Recognition of a helix and its neighboring strands on HPr by an antibody Fv

A leucine near the start of a helix was the most distinctive residue of this site, surrounded by side chains from both antibody chains. It belonged to HPr from Alteribacter, a phosphocarrier protein, of which the sequence shown may be one domain. Every statement about binding here is a prediction from a modeled interface, and the structures too were computed, not measured.

Target sequence: MVITCSFRKDRHFSVQKILAIIQTTSRFDSDIYIVNKGISYNLKSVLGVMNLFFTAASGQVFSIKAEGLDAEEAVRALTKQIENTKT

Starting Fv: VH: EVQLVQSGAEVKKPGESLKISCKGSGYTFTEHLIGWVRQMPGKGLEWMGFIHPYKPMTNYAPSFQGQVTISADKSISTAYLQWSSLKASDTAMYYCARIRFTRDTDELDSWGQGTLVTVSS VL: DIQMTQSPSSLSASVGDRVTITCRASQSVRKALAWYQQKPGKAPKLLIYAASSLHSGVPSRFSGSGSGTDFTLTISSLQPEDFATYYCQQLAGYPVTFGQGTKVEIK

This is the structural model for those sequences.
């Protein structure tokens, strides 16, 4: 029930990209979050996502987790949207 | 226990500069955002912006961009809100708040006691 | 900006009453919504996060509901210490924004 994808932060992450991610995650019922250094960040809430991306190193790889009935659809939508973190 | 302690009330004249402070304790200061919230007399709460004290990094609400400066000194666990030239319309209570992050949401879970700024001729 | 509209702006109630305050967002914020209580001269205190979860130490007479654009804070049996102003806040869009507040007064 937990679906995971990975992405890499590049130096082009901006407030606009963060807001676009939240628009995408907000279309799905699944819980969508990132765990970084023991802290969970809700990908439907803006301040945590801004904090995570402001503090991340360029090139840092994150695992996005989605949990719920539409989790696969959520991960596909996010993967399509996320630049240069393809597997 | 997380605590945010703000500097004392200020009475100023238009055109003067001012820097108010918010000292955090009971948590790792550089790992959390500090937000600033304005409350004008008899009015509601307005988000001004935030700082992440680590690098640091700031972001402002659009209506406050260029109106104030948010900064921090991580060596003393203190965030600041600063005006270069106060206006009478800056008269308000100013709160700092820590943002806690969880899987469920972001939270403004701890607030400073507020700093009353009065700007009058 | 996402506009948050509270209803009513004020209300009068007696101890023991059931009180309901609503908050409407101009666009979906899903469950990224918080409720705060503020007493005169004091800082706001977090009551509810994620639309419906009680913050630590908040009495169970407080409850939150809703998702998307329409949200409700309910106080099931009003107590003397509950006379205050209540604010909702969305945390889905930036800037994060507050409702205009609802003042709960003694009747």

Numbering is sequential along each chain. Heavy- and light-chain residues carry the prefixes H: and L:, and target residues carry none. The leucine, Leu47, lay against H:Leu33, H:Trp47, H:Phe50, H:Ile99, H:Phe101, H:Asp106, L:Tyr94 and L:Val96. CDR-H3 also reached the adjacent strands, while CDR-H2 followed the helix toward Thr55. Each step was compared with the parent sequence, the best design up to that point.

Step 1, H:p.Arg103Glu, was predicted to bind far worse. The CDR-H3 arginine had formed salt bridges with Asp31 and Glu67, hydrogen-bonded to Tyr33 and lain against Tyr33 and Ser40, while its backbone bonded to Asn42. The variant could not be placed reliably on the target. Glutamate would bring a negative charge to an already acidic patch, probably turning attraction into repulsion.

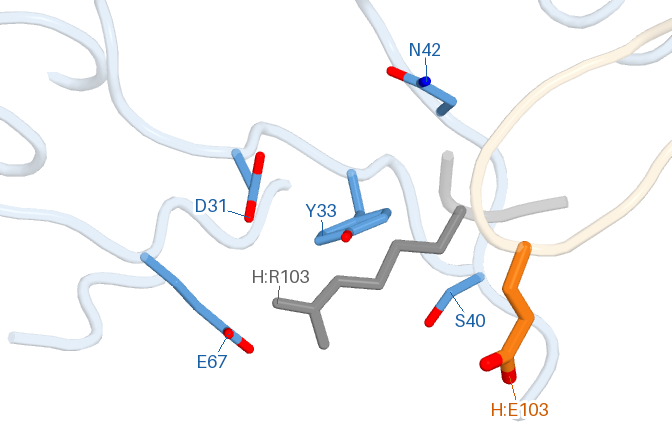
H:p.Arg103Glu with target Asp31, Tyr33 and Glu67; in the close-ups the old side chain is gray, the new one orange and the target's residues blue. These views use one predicted model apiece and draw its polar contacts as dashes; the text follows the consensus of the predictions, so the two can differ.

Step 2, H:p.Asp106Gln, underperformed badly in silico. In CDR-H3, the aspartate had rested against Ser45 and Leu47 and hydrogen-bonded to the backbone of Val46, Leu47 and Gly48. The first turn of a helix exposes amide groups and a partial positive charge, which suit a carboxylate. Glutamine, longer and neutral, presumably fitted this cap poorly, and no dependable binding mode emerged.

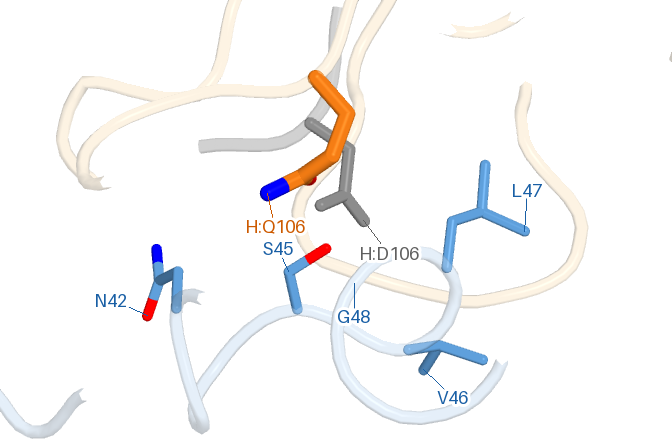
H:p.Asp106Gln with target Ser45, Val46, Leu47 and Gly48.

In step 3, H:p.Thr105Ser was predicted to be deleterious. This CDR-H3 threonine had only grazed Asn42 and Ser45, and serine grazed just Asn42. Next door, H:Asp106 lost its bonds to the Val46 and Leu47 backbone and traded packing against Ser45 for a hydrogen bond to it. Like charges also drew close, H:Asp104 to Asp31 and H:Lys55 to Lys9. The branched threonine may have helped hold the loop in shape.

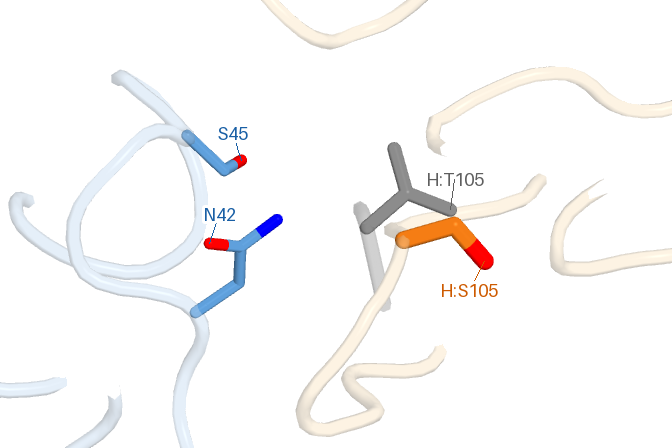
H:p.Thr105Ser with target Asn42 and Ser45.

Step 4 introduced H:p.Asp106Asn, and predicted binding fell sharply. The model found no trustworthy arrangement to replace the one in which aspartate capped the helix. Asparagine has nearly the same size and shape, but loses the charge and exchanges an acceptor oxygen for a donor group. The result suggested that the helix end needed the carboxylate itself.

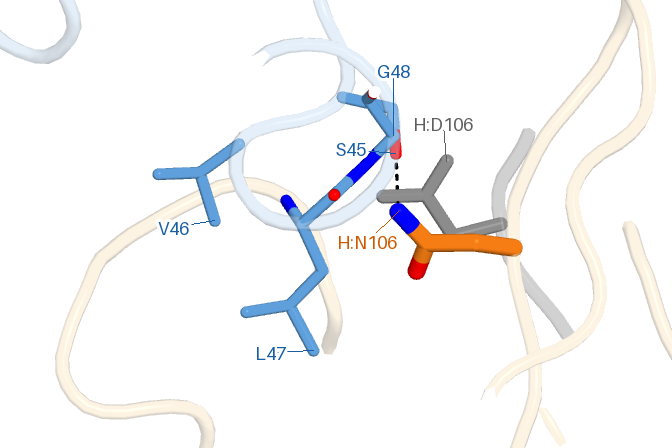
H:p.Asp106Asn with target Ser45, Val46, Leu47 and Gly48.

H:p.Thr102Phe, in step 5, was predicted to be strongly deleterious. The threonine, also in CDR-H3, had made a backbone-to-backbone hydrogen bond with Asn42, and the variant's placement was uncertain. Phenylalanine could in principle make the same bond, so the contacts did not explain the loss. A bulky ring may have disturbed the loop where it met the strand.

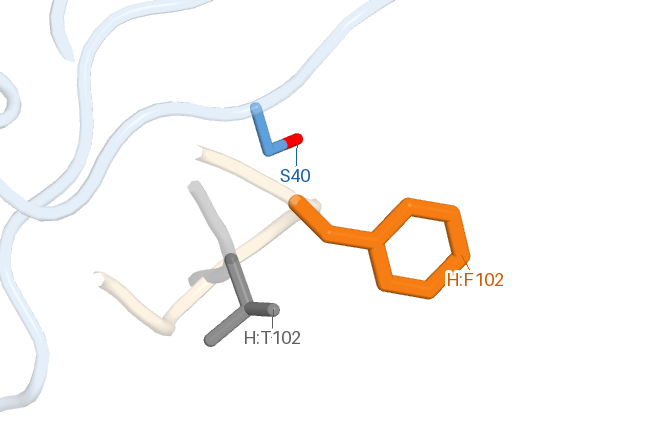
H:p.Thr102Phe with target Ser40.

Step 6 combined H:p.His52Thr/L:p.Ala92Phe and underperformed in silico. In CDR-H2, histidine had hydrogen-bonded to Asn51 and packed against it and Thr55, whereas the shorter threonine reached only Thr55. In CDR-L3, phenylalanine settled against Ile22 and Ser26, where alanine had only brushed Ile22, Lys44 and Val46. H:Asp106 also lost its bond to the Val46 backbone. The lost polar contacts may have outweighed the added packing, although the two substitutions could not be judged separately.

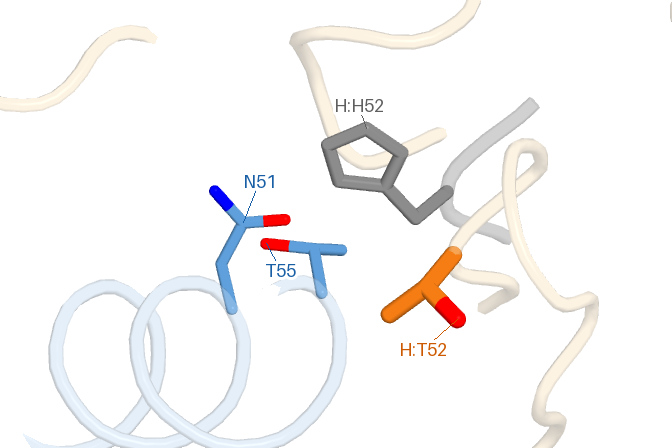
H:p.His52Thr with target Asn51 and Thr55.

With H:p.Asp106Val, step 7 was predicted to bind much worse. Valine has no side-chain acceptor for the backbone amides that aspartate had engaged, and the complex could not be modeled with confidence. A hydrophobic group was evidently no replacement for the cap, even beside Val46 and Leu47.

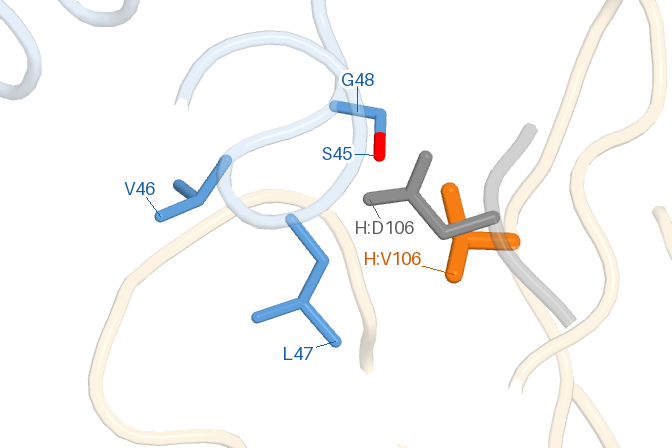
H:p.Asp106Val with target Ser45, Val46, Leu47 and Gly48.

Step 8, H:p.Ile99Leu/L:p.Ala92Val, fell far below the parent sequence in silico. The CDR-H3 isoleucine had packed against Leu47, and the alanine had lain at the margin of the interface. No reliable structure of the complex was obtained. Both substitutions kept a hydrophobic character, so altered branching or bulk was a possible cause, but neither could be singled out.

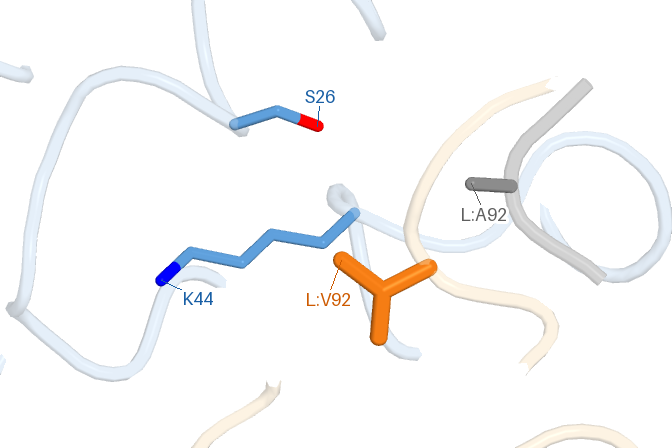
L:p.Ala92Val with target Ser26 and Lys44.

In step 9, H:p.Leu33His/H:p.Phe101Val was predicted to be highly deleterious. The CDR-H1 leucine had contacted Leu47 and Asn51, and the CDR-H3 phenylalanine had spanned Tyr41, Leu47, Gly48 and Asn51. The variant had no well-defined position on the target. One wall around Leu47 became more polar as another shrank, and either change could have spoiled the pocket.

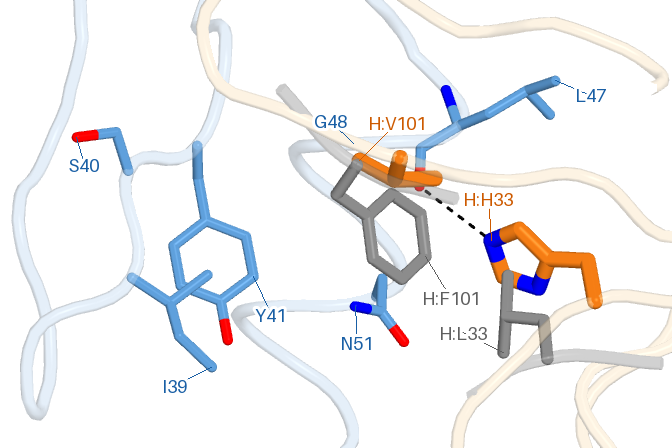
H:p.Leu33His/H:p.Phe101Val with target Tyr41, Leu47, Gly48 and Asn51.

Step 10 paired H:p.Thr102Leu/H:p.Thr105Leu and underperformed by a wide margin in silico. The first threonine had bonded to Asn42 through its backbone and the second had made only glancing contacts, while the double leucine variant gave no credible complex. Those sparse contacts explained little. Together with steps 3 and 5, the result hinted that these threonines supported the conformation of CDR-H3.

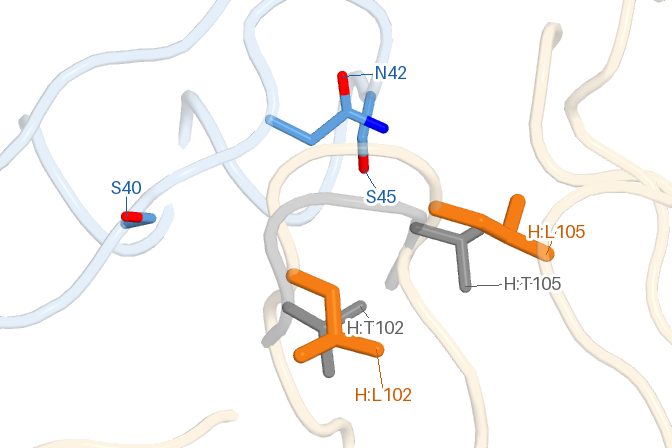
H:p.Thr102Leu/H:p.Thr105Leu with target Ser40, Asn42 and Ser45.

Step 11, L:p.Ala32Val/L:p.Ala92Ser, outperformed the parent sequence in silico. The CDR-L1 alanine had scarcely reached Lys44 and Ser45, and valine now packed against both. L:Ser92 remained peripheral, adding only a light touch on Ser26. Elsewhere, H:Lys55 gained packing against Thr55 and a bond to its backbone, and H:Thr102 gained a backbone-to-backbone bond with Ser40. Filling a small gap beside the target's loop was a plausible benefit, though valine was not tested alone. Both substitutions were carried into the new parent sequence.

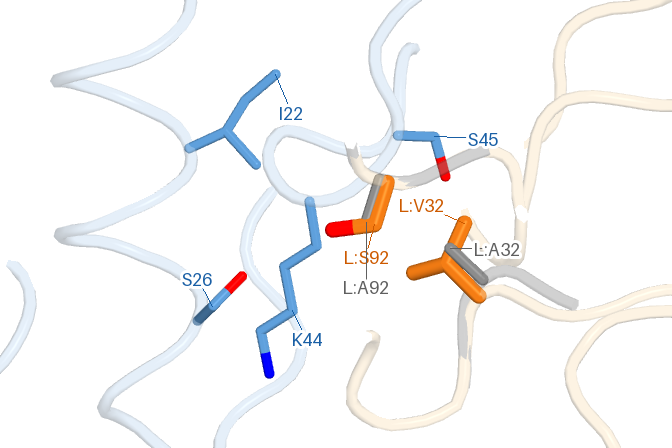
L:p.Ala32Val/L:p.Ala92Ser with target Ile22, Ser26, Lys44 and Ser45.

Step 12 brought L:p.Gly93Tyr/L:p.Tyr94Phe and was predicted to bind far worse. In CDR-L3, the glycine had just touched Val46, while the tyrosine had covered Val46, Leu47 and Met50. The variant's orientation was unresolved. Replacing glycine restricts a backbone and adds bulk, which might have displaced the loop, but a role for the lost hydroxyl could not be excluded.

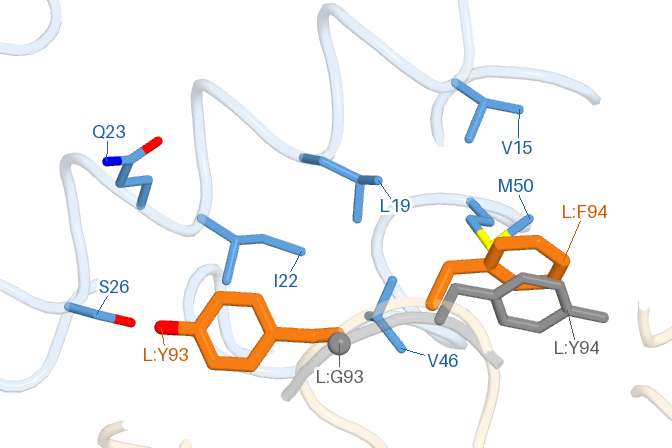
L:p.Gly93Tyr/L:p.Tyr94Phe, laid onto the earlier design's pose, with target Ile22, Ser26, Val46 and Met50.

Step 13 applied H:p.Arg103Glu to the new parent sequence, where it was again predicted to be severely deleterious. Arginine had still bridged Asp31 and Glu67 and engaged Tyr33, and glutamate again left the complex ill-defined. The light-chain gains apparently could not offset a charge reversal here.

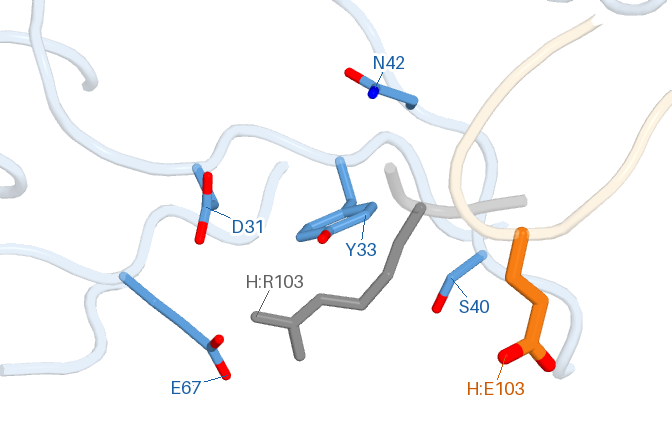
H:p.Arg103Glu with target Asp31, Tyr33, Asn42 and Glu67.

For H:p.Phe101Glu in step 14, predicted binding was much worse. Glutamate only skimmed Tyr41 and Asn51 and lost the ring's contacts with Leu47 and Gly48. H:Lys55 and H:His52 let go of Thr55, while H:His52 gained contact with Phe54 and H:Asp106 bonded to Ser45. Glycine leaves an open patch on a helix that a flat ring can cover, and a flexible, charged side chain probably could not do the same.

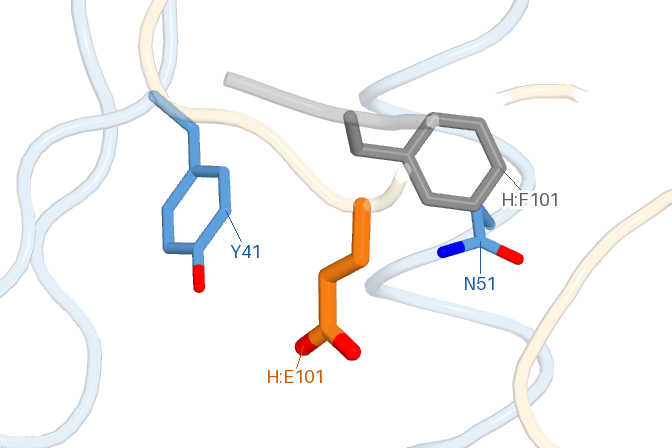
H:p.Phe101Glu, with the old binder laid onto the new pose, beside target Tyr41 and Asn51.

Step 15, H:p.Ile99Leu/L:p.Gly93Tyr, greatly underperformed in silico. Leucine kept the contact with Leu47, and tyrosine, in place of glycine's faint touch on Val46, packed against Ser26 and hydrogen-bonded to it. H:His52 gained packing on Asn51 and Phe54, and the H:Asp106 backbone bonded to Ser45, but H:Lys55 lost Thr55 and H:Asn59 lost Met50. These exchanges did not account for so large a decline. Each substitution had already appeared in another unfavorable pair, yet neither was tested alone.

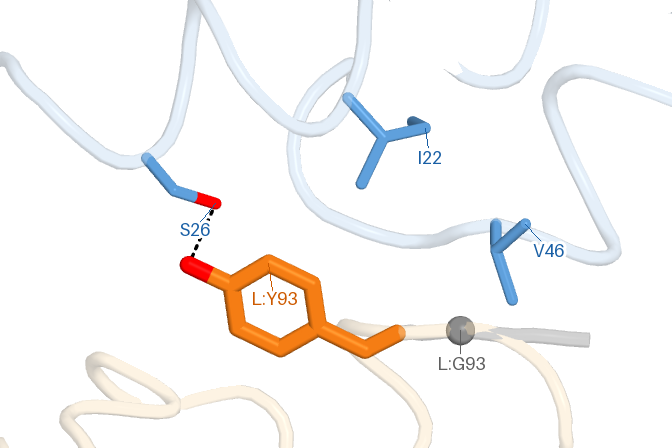
L:p.Gly93Tyr with target Ile22, Ser26 and Val46.

H:p.Arg103Gln/H:p.Asp106Asn, in step 16, was predicted to be strongly deleterious. It removed both the charge that bridged Asp31 and Glu67 and the charge that capped the helix, and no convincing complex remained. Since H:p.Asp106Asn had been enough for a large loss in step 4, this pair could not show whether a neutral residue was tolerable at H:103.

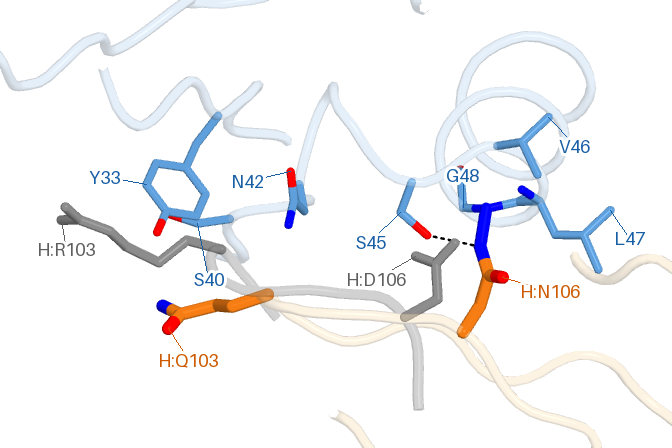
H:p.Arg103Gln/H:p.Asp106Asn with target Tyr33, Asn42, Val46, Leu47 and Gly48.

Step 17 joined H:p.Ile99Tyr/H:p.Asp106Pro and was predicted to bind far worse. Both original residues had contacted Leu47, and the variant could not be positioned with any certainty. Proline cannot supply the aspartate's capping bonds, consistent with the other losses at that position. Tyrosine may also have crowded the pocket, but its share was unknown.

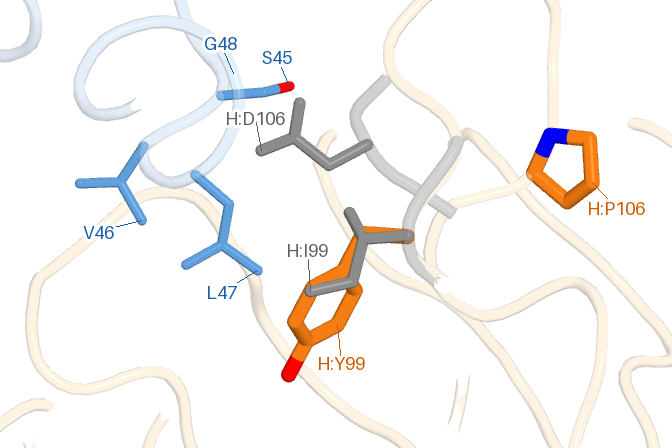
H:p.Ile99Tyr/H:p.Asp106Pro, laid onto the earlier design's pose, with target Ser45, Val46, Leu47 and Gly48.

In step 18, L:p.Arg30Ser was predicted to be beneficial. The CDR-L1 arginine had packed against Ser26, bonded to the backbone of Ser26 and Phe28 and formed a salt bridge with Asp29, but it also lay close to the like charge of Lys44. Serine made only a hydrogen bond to Ser26, and H:Thr102 lost its bond with Ser40. Relief of repulsion, or of the cost of ordering a long side chain, may have outweighed the lost contacts. The substitution was retained.

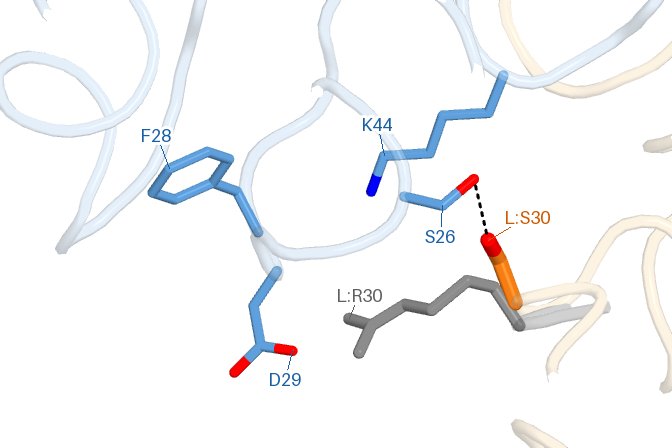
L:p.Arg30Ser with target Ser26, Phe28, Asp29 and Lys44.

The best design overall carried L:p.Arg30Ser/L:p.Ala32Val/L:p.Ala92Ser with an unchanged heavy chain. It was predicted to bind far better than the starting Fv, and its interface was modeled with confidence.

Final Fv: VH: EVQLVQSGAEVKKPGESLKISCKGSGYTFTEHLIGWVRQMPGKGLEWMGFIHPYKPMTNYAPSFQGQVTISADKSISTAYLQWSSLKASDTAMYYCARIRFTRDTDELDSWGQGTLVTVSS VL: DIQMTQSPSSLSASVGDRVTITCRASQSVSKVLAWYQQKPGKAPKLLIYAASSLHSGVPSRFSGSGSGTDFTLTISSLQPEDFATYYCQQLSGYPVTFGQGTKVEIK

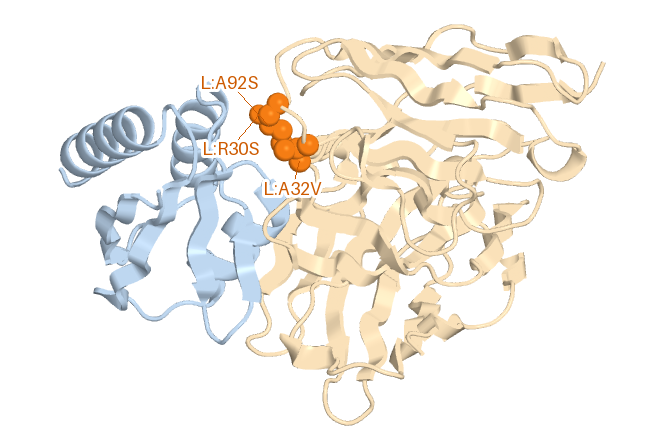
The whole final complex, with the target pale blue, the binder pale orange and the side chains that differ from the start as orange spheres.

For this target, the predictions favored an aspartate at H:106 to cap the backbone of Val46, Leu47 and Gly48, an arginine at H:103 facing Asp31 and Glu67, and a phenylalanine at H:101 lying across Tyr41, Gly48 and Asn51. Around Leu47 they favored keeping the hydrophobic enclosure, including H:Leu33, H:Ile99 and L:Tyr94, although those positions were changed only in pairs. The threonines at H:102 and H:105 were best left in place, as, on weaker evidence, were H:His52 and L:Gly93.

The predicted gains came at the light-chain edge, from a small polar residue at L:30 and from a modest hydrophobic residue at L:32 paired with serine at L:92. The models argued against neutralizing the helix cap, placing an acid at H:101 or H:103, adding bulk at H:102, and keeping a long cationic side chain near Lys44. Designs with new aromatic residues in CDR-L3 also fared worse, even where those rings made new contacts.